# Tuning an antibody Fv against CutA

The target is the divalent-cation tolerance protein CutA from a Bacteroidales bacterium.

Target sequence: MILAYIISNSAEEAENIATELIEKKLVFSVNIIPDIKSMRRDGDKIVKLKRTIVLAKTKSLLYKEIEAEVKRVQTTGTAIVFSMPLTQLSQDLFDSIQLNTLKA

Starting Fv: VH: EVQLVESGGGLVKPGGSLKLSCAASGFTFTNYYMSWVRQTPEKRLEWVAMIRLVTGITYYPDSVKGRFTISRDNAKNTLYLQMSSLRSEDTAMYYCARDEGDGYFVYWGQGTLVTVSS VL: DIQMTQSPASQSASLGESVTITCLASQTIFTMLAWYQQKPGKSPQLLIYAASKLADGVPSRFSGSGSGTKFSFKISSLQAEDFVSYYCQQYEGAPLTFGGGTKLEIK

Computed backbone of the complex, before any changes:
Amino acid sequence: MILAYIISNSAEEAENIATELIEKKLVFSVNIIPDIKSMRRDGDKIVKLKRTIVLAKTKSLLYKEIEAEVKRVQTTGTAIVFSMPLTQLSQDLFDSIQLNTLKA
Amino acid sequence: EVQLVESGGGLVKPGGSLKLSCAASGFTFTNYYMSWVRQTPEKRLEWVAMIRLVTGITYYPDSVKGRFTISRDNAKNTLYLQMSSLRSEDTAMYYCARDEGDGYFVYWGQGTLVTVSS
Amino acid sequence: DIQMTQSPASQSASLGESVTITCLASQTIFTMLAWYQQKPGKSPQLLIYAASKLADGVPSRFSGSGSGTKFSFKISSLQAEDFVSYYCQQYEGAPLTFGGGTKLEIK
């Protein structure tokens, strides 16, 4: 069980990614956090960007498919995808993820 | 009824190549993840490959990554395992298995034996 | 990788007794564990999924329990056909991994 962490360049791109992931049952649910301040090193400079985060709850075995789908849907080539393991979750959330993500 | 029938096993020398086939019937093949699972002479079970509906999305353990390629022909309801750079530790019974979508297997084939020996 | 440690590797028992087999996961797998039976010369057969749910057609003398990292599989009232091999398998994450197996032998 994982929380997929997706960093997108715009709220519009983020919503398109989230919609595709949900429609394809790659994730159960998402939260979209718009207007985040993103800061990173670029050579000797600190670059500041406005980004949008998509947080998605799903099964660990779907990670590579999520990564592939984000790469397919992204418009700028700069979307970042990684995941964090869920160590504990309620039984209701565990059941919802199992029910609403890809099974044959 | 669901049936999985493996073929293509045999004797091969180290460094050689072999292609296994699994004929599937009795279900909508394109709706399921498919896997290859092998059983060594010591009776250890090892998962070696998984493929989903999209033939470009595959999973492998490090022990076979770069040497084994899983693929499927949806028109022929057939799963394949292309093995290359074979080693003696690849000697095993190779099973084709249907993933029930969560990573466990209800339906298994009978297996095909691969022996890697000089 | 999630390591599955299955014990014992072998066990002797008599008809009508009960036995328990244990699998330990190196990290939490929640309840994402399956148990398989394998008769000599046959492919594995699913007995239990989701740690405790019986697969279709499996006799009620088989049961499973556990969550997180520790799991148990029990056979009550052993029948002659039960003296075969058993494997656990985690499916929380890739690579999918199996326990080392338990061979059950008639005493």

The site combines helical residues S60, L61, L62, K64, E65, A68, F94 and Q98 with loop residues M1, K59, L86, T87, L89 and the tail, L102 to A104. Numbering is sequential along each chain. All structures and effects on binding are computed rather than measured.

Initially, the heavy-chain CDR-H2 loop meets target L61, K64 and E65, CDR-H3 reaches K59, and light-chain F30 rests in a largely hydrophobic patch. Each step mutates the parent, the best design so far, and only improvements are carried forward.

1. With heavy-chain Y33W/Y59F and light-chain F30Y/T31L in place, predicted engagement is worse than the parent's. Heavy-chain F59 lacks the hydroxyl that bonded to target E65 and the L61 backbone. The other mutations add contacts, including hydrogen bonds from light-chain Y30 to the target's M1 and L86 backbone, so extra contacts do not guarantee improvement.

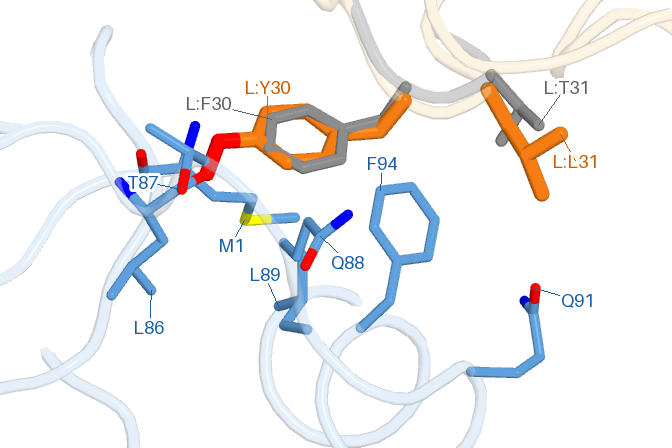
Light-chain F30Y/T31L near target M1, L86 and F94, with old side chains gray, new ones orange and target residues blue. In every panel, a dashed line is a polar contact in that particular model; the description keeps to bonds found in a majority of the models.

2. Introduced into the parent, heavy-chain Y59V/D102G and light-chain T31L/M32F produce a large predicted loss in binding. No reliable pose emerges. Glycine cannot keep the salt bridge from heavy-chain D102 to target K59, nor valine the hydrogen bonds of heavy-chain Y59, and either loss could matter.

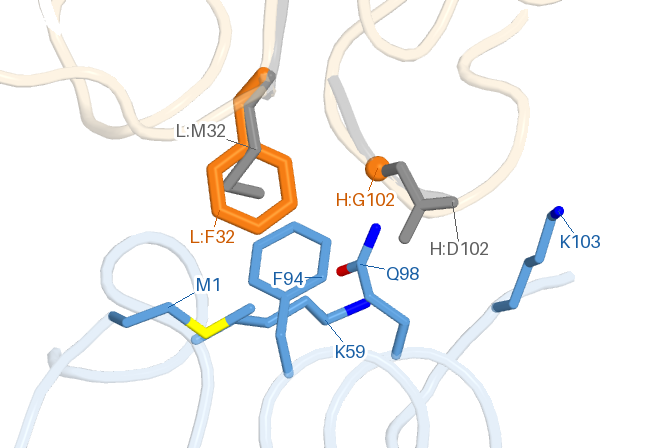
Light-chain M32F and heavy-chain D102G laid onto the parent's pose, near target K59, F94 and Q98.

3. Heavy-chain G103D: a far worse binder, by prediction. The glycine only grazed target L61, and the variant cannot be placed with confidence. A charged side chain is probably unwelcome so close to leucine.

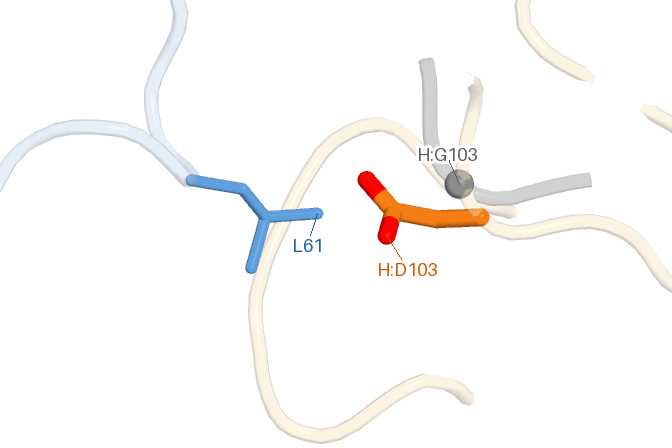
Heavy-chain G103D beside target L61.

4. Under heavy-chain R52N/T58E/G103A and light-chain G93S, interaction is predicted to be favored, making this the new parent. Heavy-chain N52 replaces arginine's salt bridge to target E65 with a hydrogen bond, and heavy-chain T55 adds another. The other mutated positions keep their contacts. Short, neutral donors may suit this glutamate, though no mutation is tested alone.

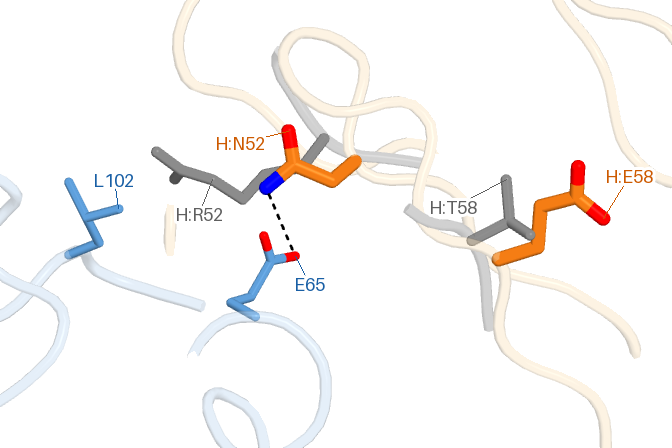
Heavy-chain R52N/T58E with target E65 and L102.

5. The heavy-chain Y33F/N52L/E58T/A103G variant is expected to bind far worse. Its pose is uncertain. Besides reversing part of step 4, it strips the polar groups through which heavy-chain Y33 and N52 bonded to target E65, plausibly leaving that carboxylate short of partners.

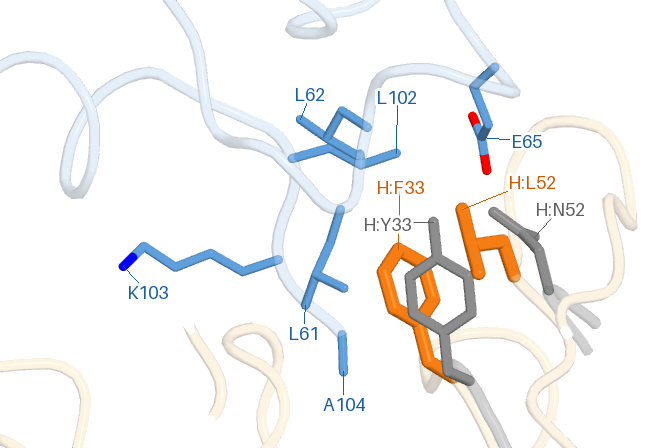
Heavy-chain Y33F/N52L near target L61, E65 and A104.

6. The modelled interaction of heavy-chain M50Y/N52Q with light-chain Y91F/A94Y loses strength against the parent. Heavy-chain Y50 bonds to the target's A104 backbone, and light-chain Y94 leans on target L61. However, heavy-chain positions 52, 55, 58 and 59 each lose a hydrogen bond to the target helix, suggesting that the added bulk unseats CDR-H2.

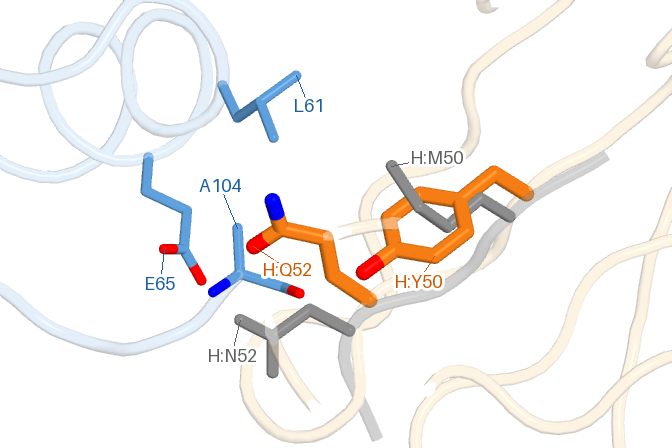
Heavy-chain M50Y/N52Q with target L61, E65 and A104.

7. With heavy-chain T55E and light-chain T28P/F30L/L96Y in place, predicted engagement is far worse. Without a trustworthy pose, only the old contacts offer clues. An acid replaces the threonine that bonded to target E65, and light-chain position 30 loses the ring that lay against target M1, L86, T87, L89 and F94.

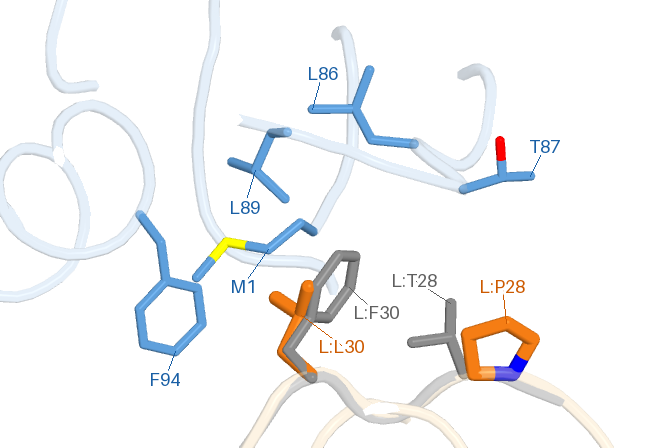
Light-chain T28P/F30L laid onto the parent's pose, near target M1, T87 and F94.

8. Introduced into the parent, heavy-chain Y33A/G101A/A103P and light-chain T31W produce a computed loss in binding. New packing appears against target K103, Q91 and F94, among others. Meanwhile, hydrogen bonds from heavy-chain positions 33 and 58 to target E65 and K64 disappear, and light-chain L96 leaves target L61. These losses seem to outweigh the gains.

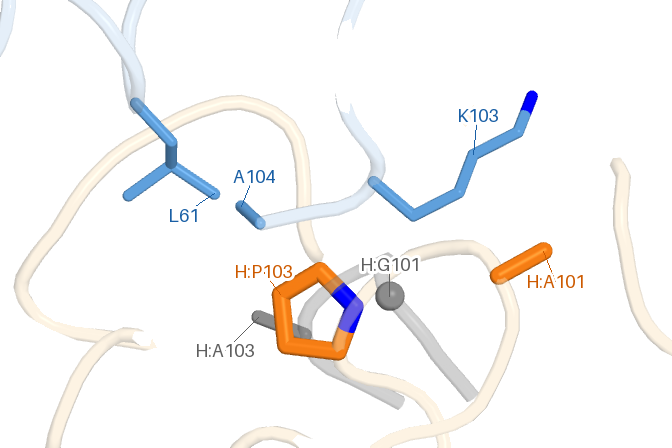
Heavy-chain G101A/A103P near target L61, K103 and A104.

9. Heavy-chain D102S with light-chain T28D/E92D/L96I: a much poorer predicted binder. No dependable pose is found. Serine forfeits the salt bridge to target K59, while light-chain D92 may be too short for the hydrogen bonds glutamate made to target S60 and the M1 backbone.

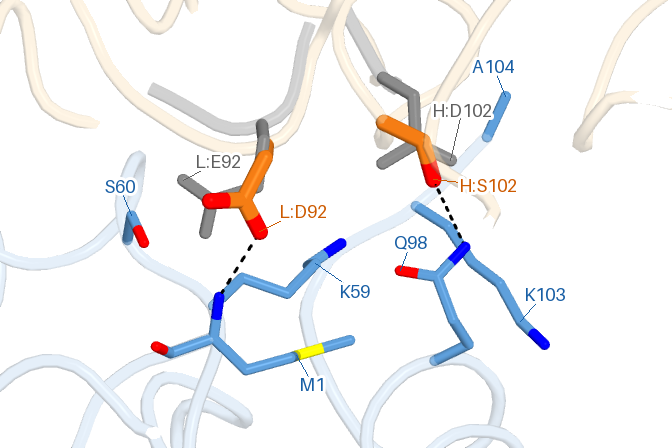
Heavy-chain D102S and light-chain E92D near target M1, K59 and S60.

10. Under heavy-chain Y33S/I57P/G101R and light-chain Y91L, interaction is predicted to be strongly disfavored. The binding geometry is unresolved. Serine may not reach target E65 as tyrosine did, proline could distort the loop beside target K64, and arginine brings positive charge near target K103.

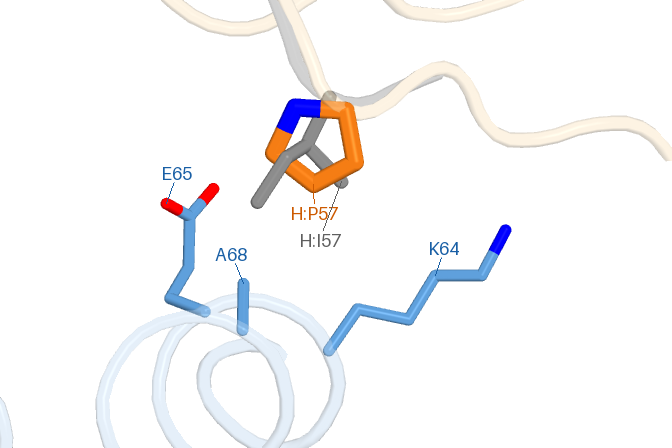
Heavy-chain I57P laid onto the parent's pose, beside target K64, E65 and A68.

11. The variant carrying heavy-chain N52R/D102E and light-chain T31N/E92D is expected to bind far worse. It yields no convincing pose. Both acid swaps preserve charge, so reach toward target K59 and S60 may matter, but the accompanying mutations could equally be responsible.

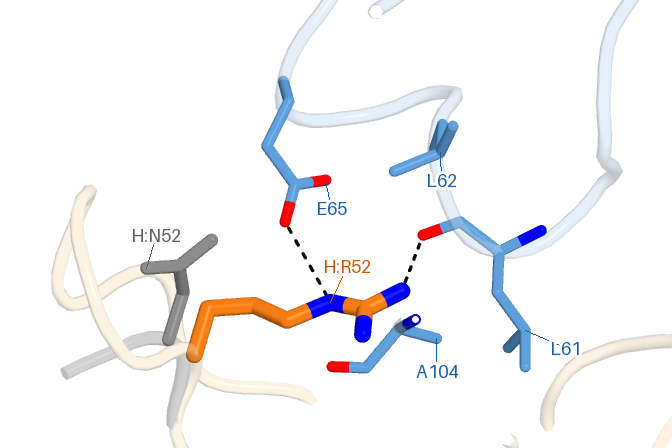
Heavy-chain N52R near target L61, L62 and E65.

12. The modelled interaction of heavy-chain V54D/Y59F/G101D/V106A gains strength over the parent, which this variant replaces. Where glycine only brushed the tail, heavy-chain D101 forms a salt bridge with target K103, a plausible but unisolated cause. Heavy-chain positions 54 and 106 make no lasting target contact. Heavy-chain F59 still rests on target K64, but the hydrogen bonds from heavy-chain positions 55 and 59 are gone. Y59F also appears in step 1, so losing that hydroxyl does not settle the outcome.

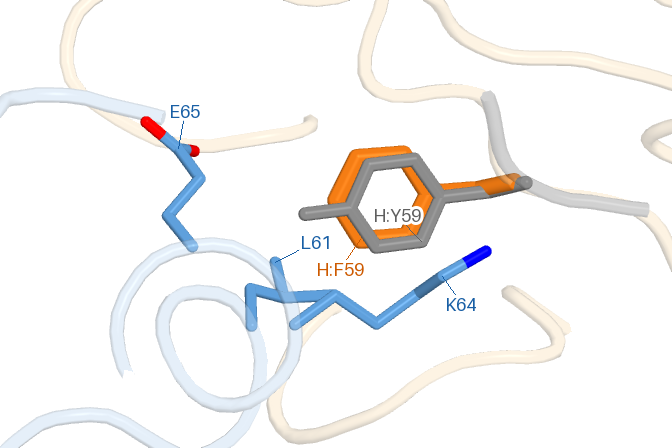
Heavy-chain Y59F with target L61, K64 and E65.

13. With heavy-chain F59Y/D102Y and light-chain F30Y/S93G in place, computed engagement is far worse. The complex cannot be modelled confidently. Heavy-chain D102 had paired with target K59 and hydrogen-bonded to Q98, making its replacement a likely contributor.

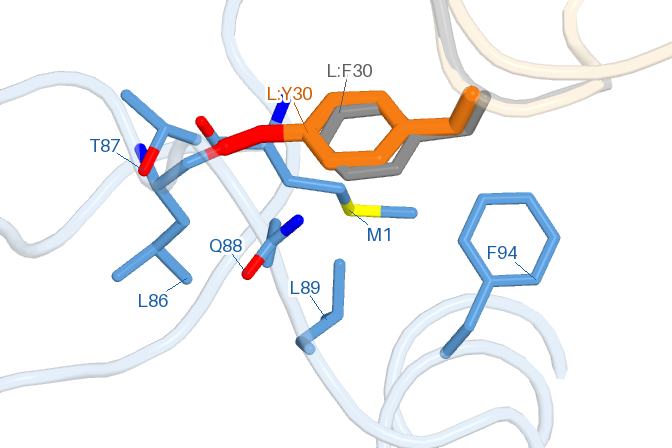
Light-chain F30Y among target M1, L86, L89 and F94.

14. Introduced into the parent, heavy-chain D99N produces a predicted gain in binding and is carried forward. Aspartate scarcely reached target A104, whereas asparagine sits against it and hydrogen-bonds to its backbone. The amide supplies a donor at almost the same size and may also relieve repulsion from the end of the modelled chain.

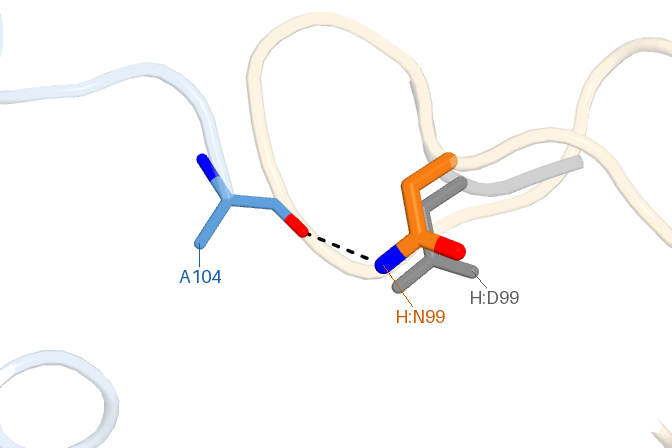
Heavy-chain D99N beside target A104.

15. The heavy-chain N99Y variant is predicted to bind far worse. Tyrosine still touches target A104 but loses the hydrogen bond, and heavy-chain D101 loses its packing against target K103. Neutrality alone is apparently insufficient here: size and donor placement seem to count too.

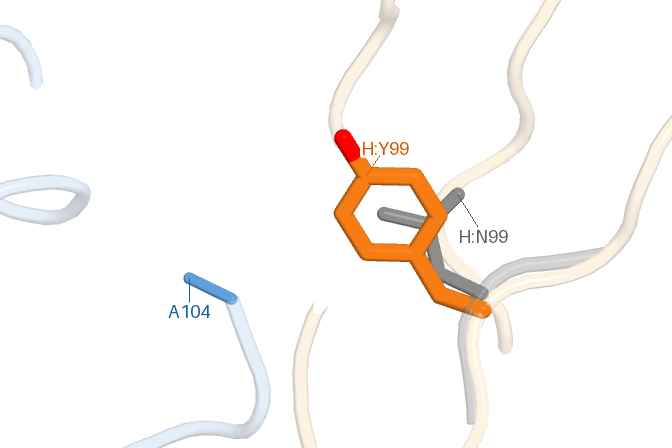
Heavy-chain N99Y beside target A104.

16. The modelled interaction of heavy-chain M50V/N52H/D101M with light-chain T28L is much weaker than the parent's. Heavy-chain H52 keeps a hydrogen bond to target E65, but heavy-chain M101 trades the salt bridge with target K103 for backbone-mediated bonds to K59 and A104. The missing charge may contribute, as may the lost contacts from heavy-chain E58 to target K64 and light-chain F30 to target T87.

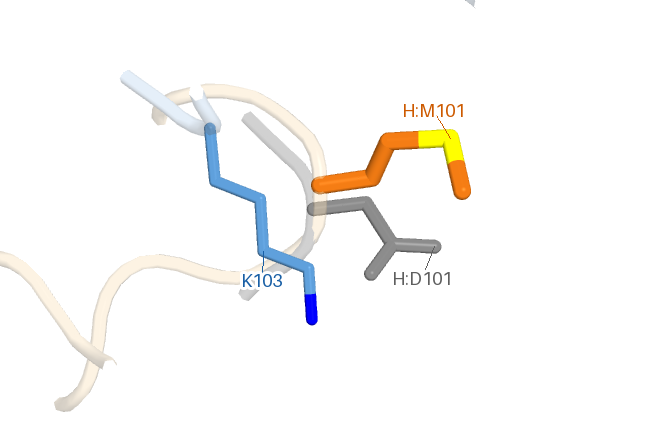
Heavy-chain D101M beside target K103.

The best design comes from step 14. It carries heavy-chain R52N/V54D/T58E/Y59F/D99N/G101D/G103A/V106A and light-chain G93S, has a confidently modelled interface, and is predicted to bind far better than the start.

Final Fv: VH: EVQLVESGGGLVKPGGSLKLSCAASGFTFTNYYMSWVRQTPEKRLEWVAMINLDTGIEFYPDSVKGRFTISRDNAKNTLYLQMSSLRSEDTAMYYCARNEDDAYFAYWGQGTLVTVSS VL: DIQMTQSPASQSASLGESVTITCLASQTIFTMLAWYQQKPGKSPQLLIYAASKLADGVPSRFSGSGSGTKFSFKISSLQAEDFVSYYCQQYESAPLTFGGGTKLEIK

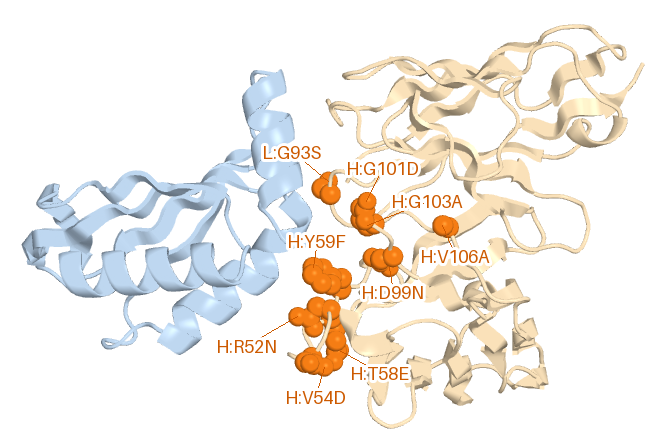
The final complex, with the target pale blue, the binder pale orange and side chains that differ from the start as orange spheres.

On the heavy chain, the predictions favor neutral donors, Y33 and N52, around target E65, with I57, F59 and the backbone of position 58 holding target K64. They favor aspartates at heavy-chain 101 and 102, facing target K103 and K59, and a compact amide at 99 for the target's A104 backbone. On the light chain, they favor keeping F30 in the hydrophobic patch, flanked by T28 and M32, with E92 reaching target M1 and S60, and L96 covering target L61.

The clearest things to avoid, each tested alone, are aspartate at heavy-chain 103 and tyrosine at heavy-chain 99. Combined mutations also argue, less directly, against removing the donors around target E65, replacing heavy-chain D102, shortening light-chain E92, or adding bulk at the expense of established hydrogen bonds.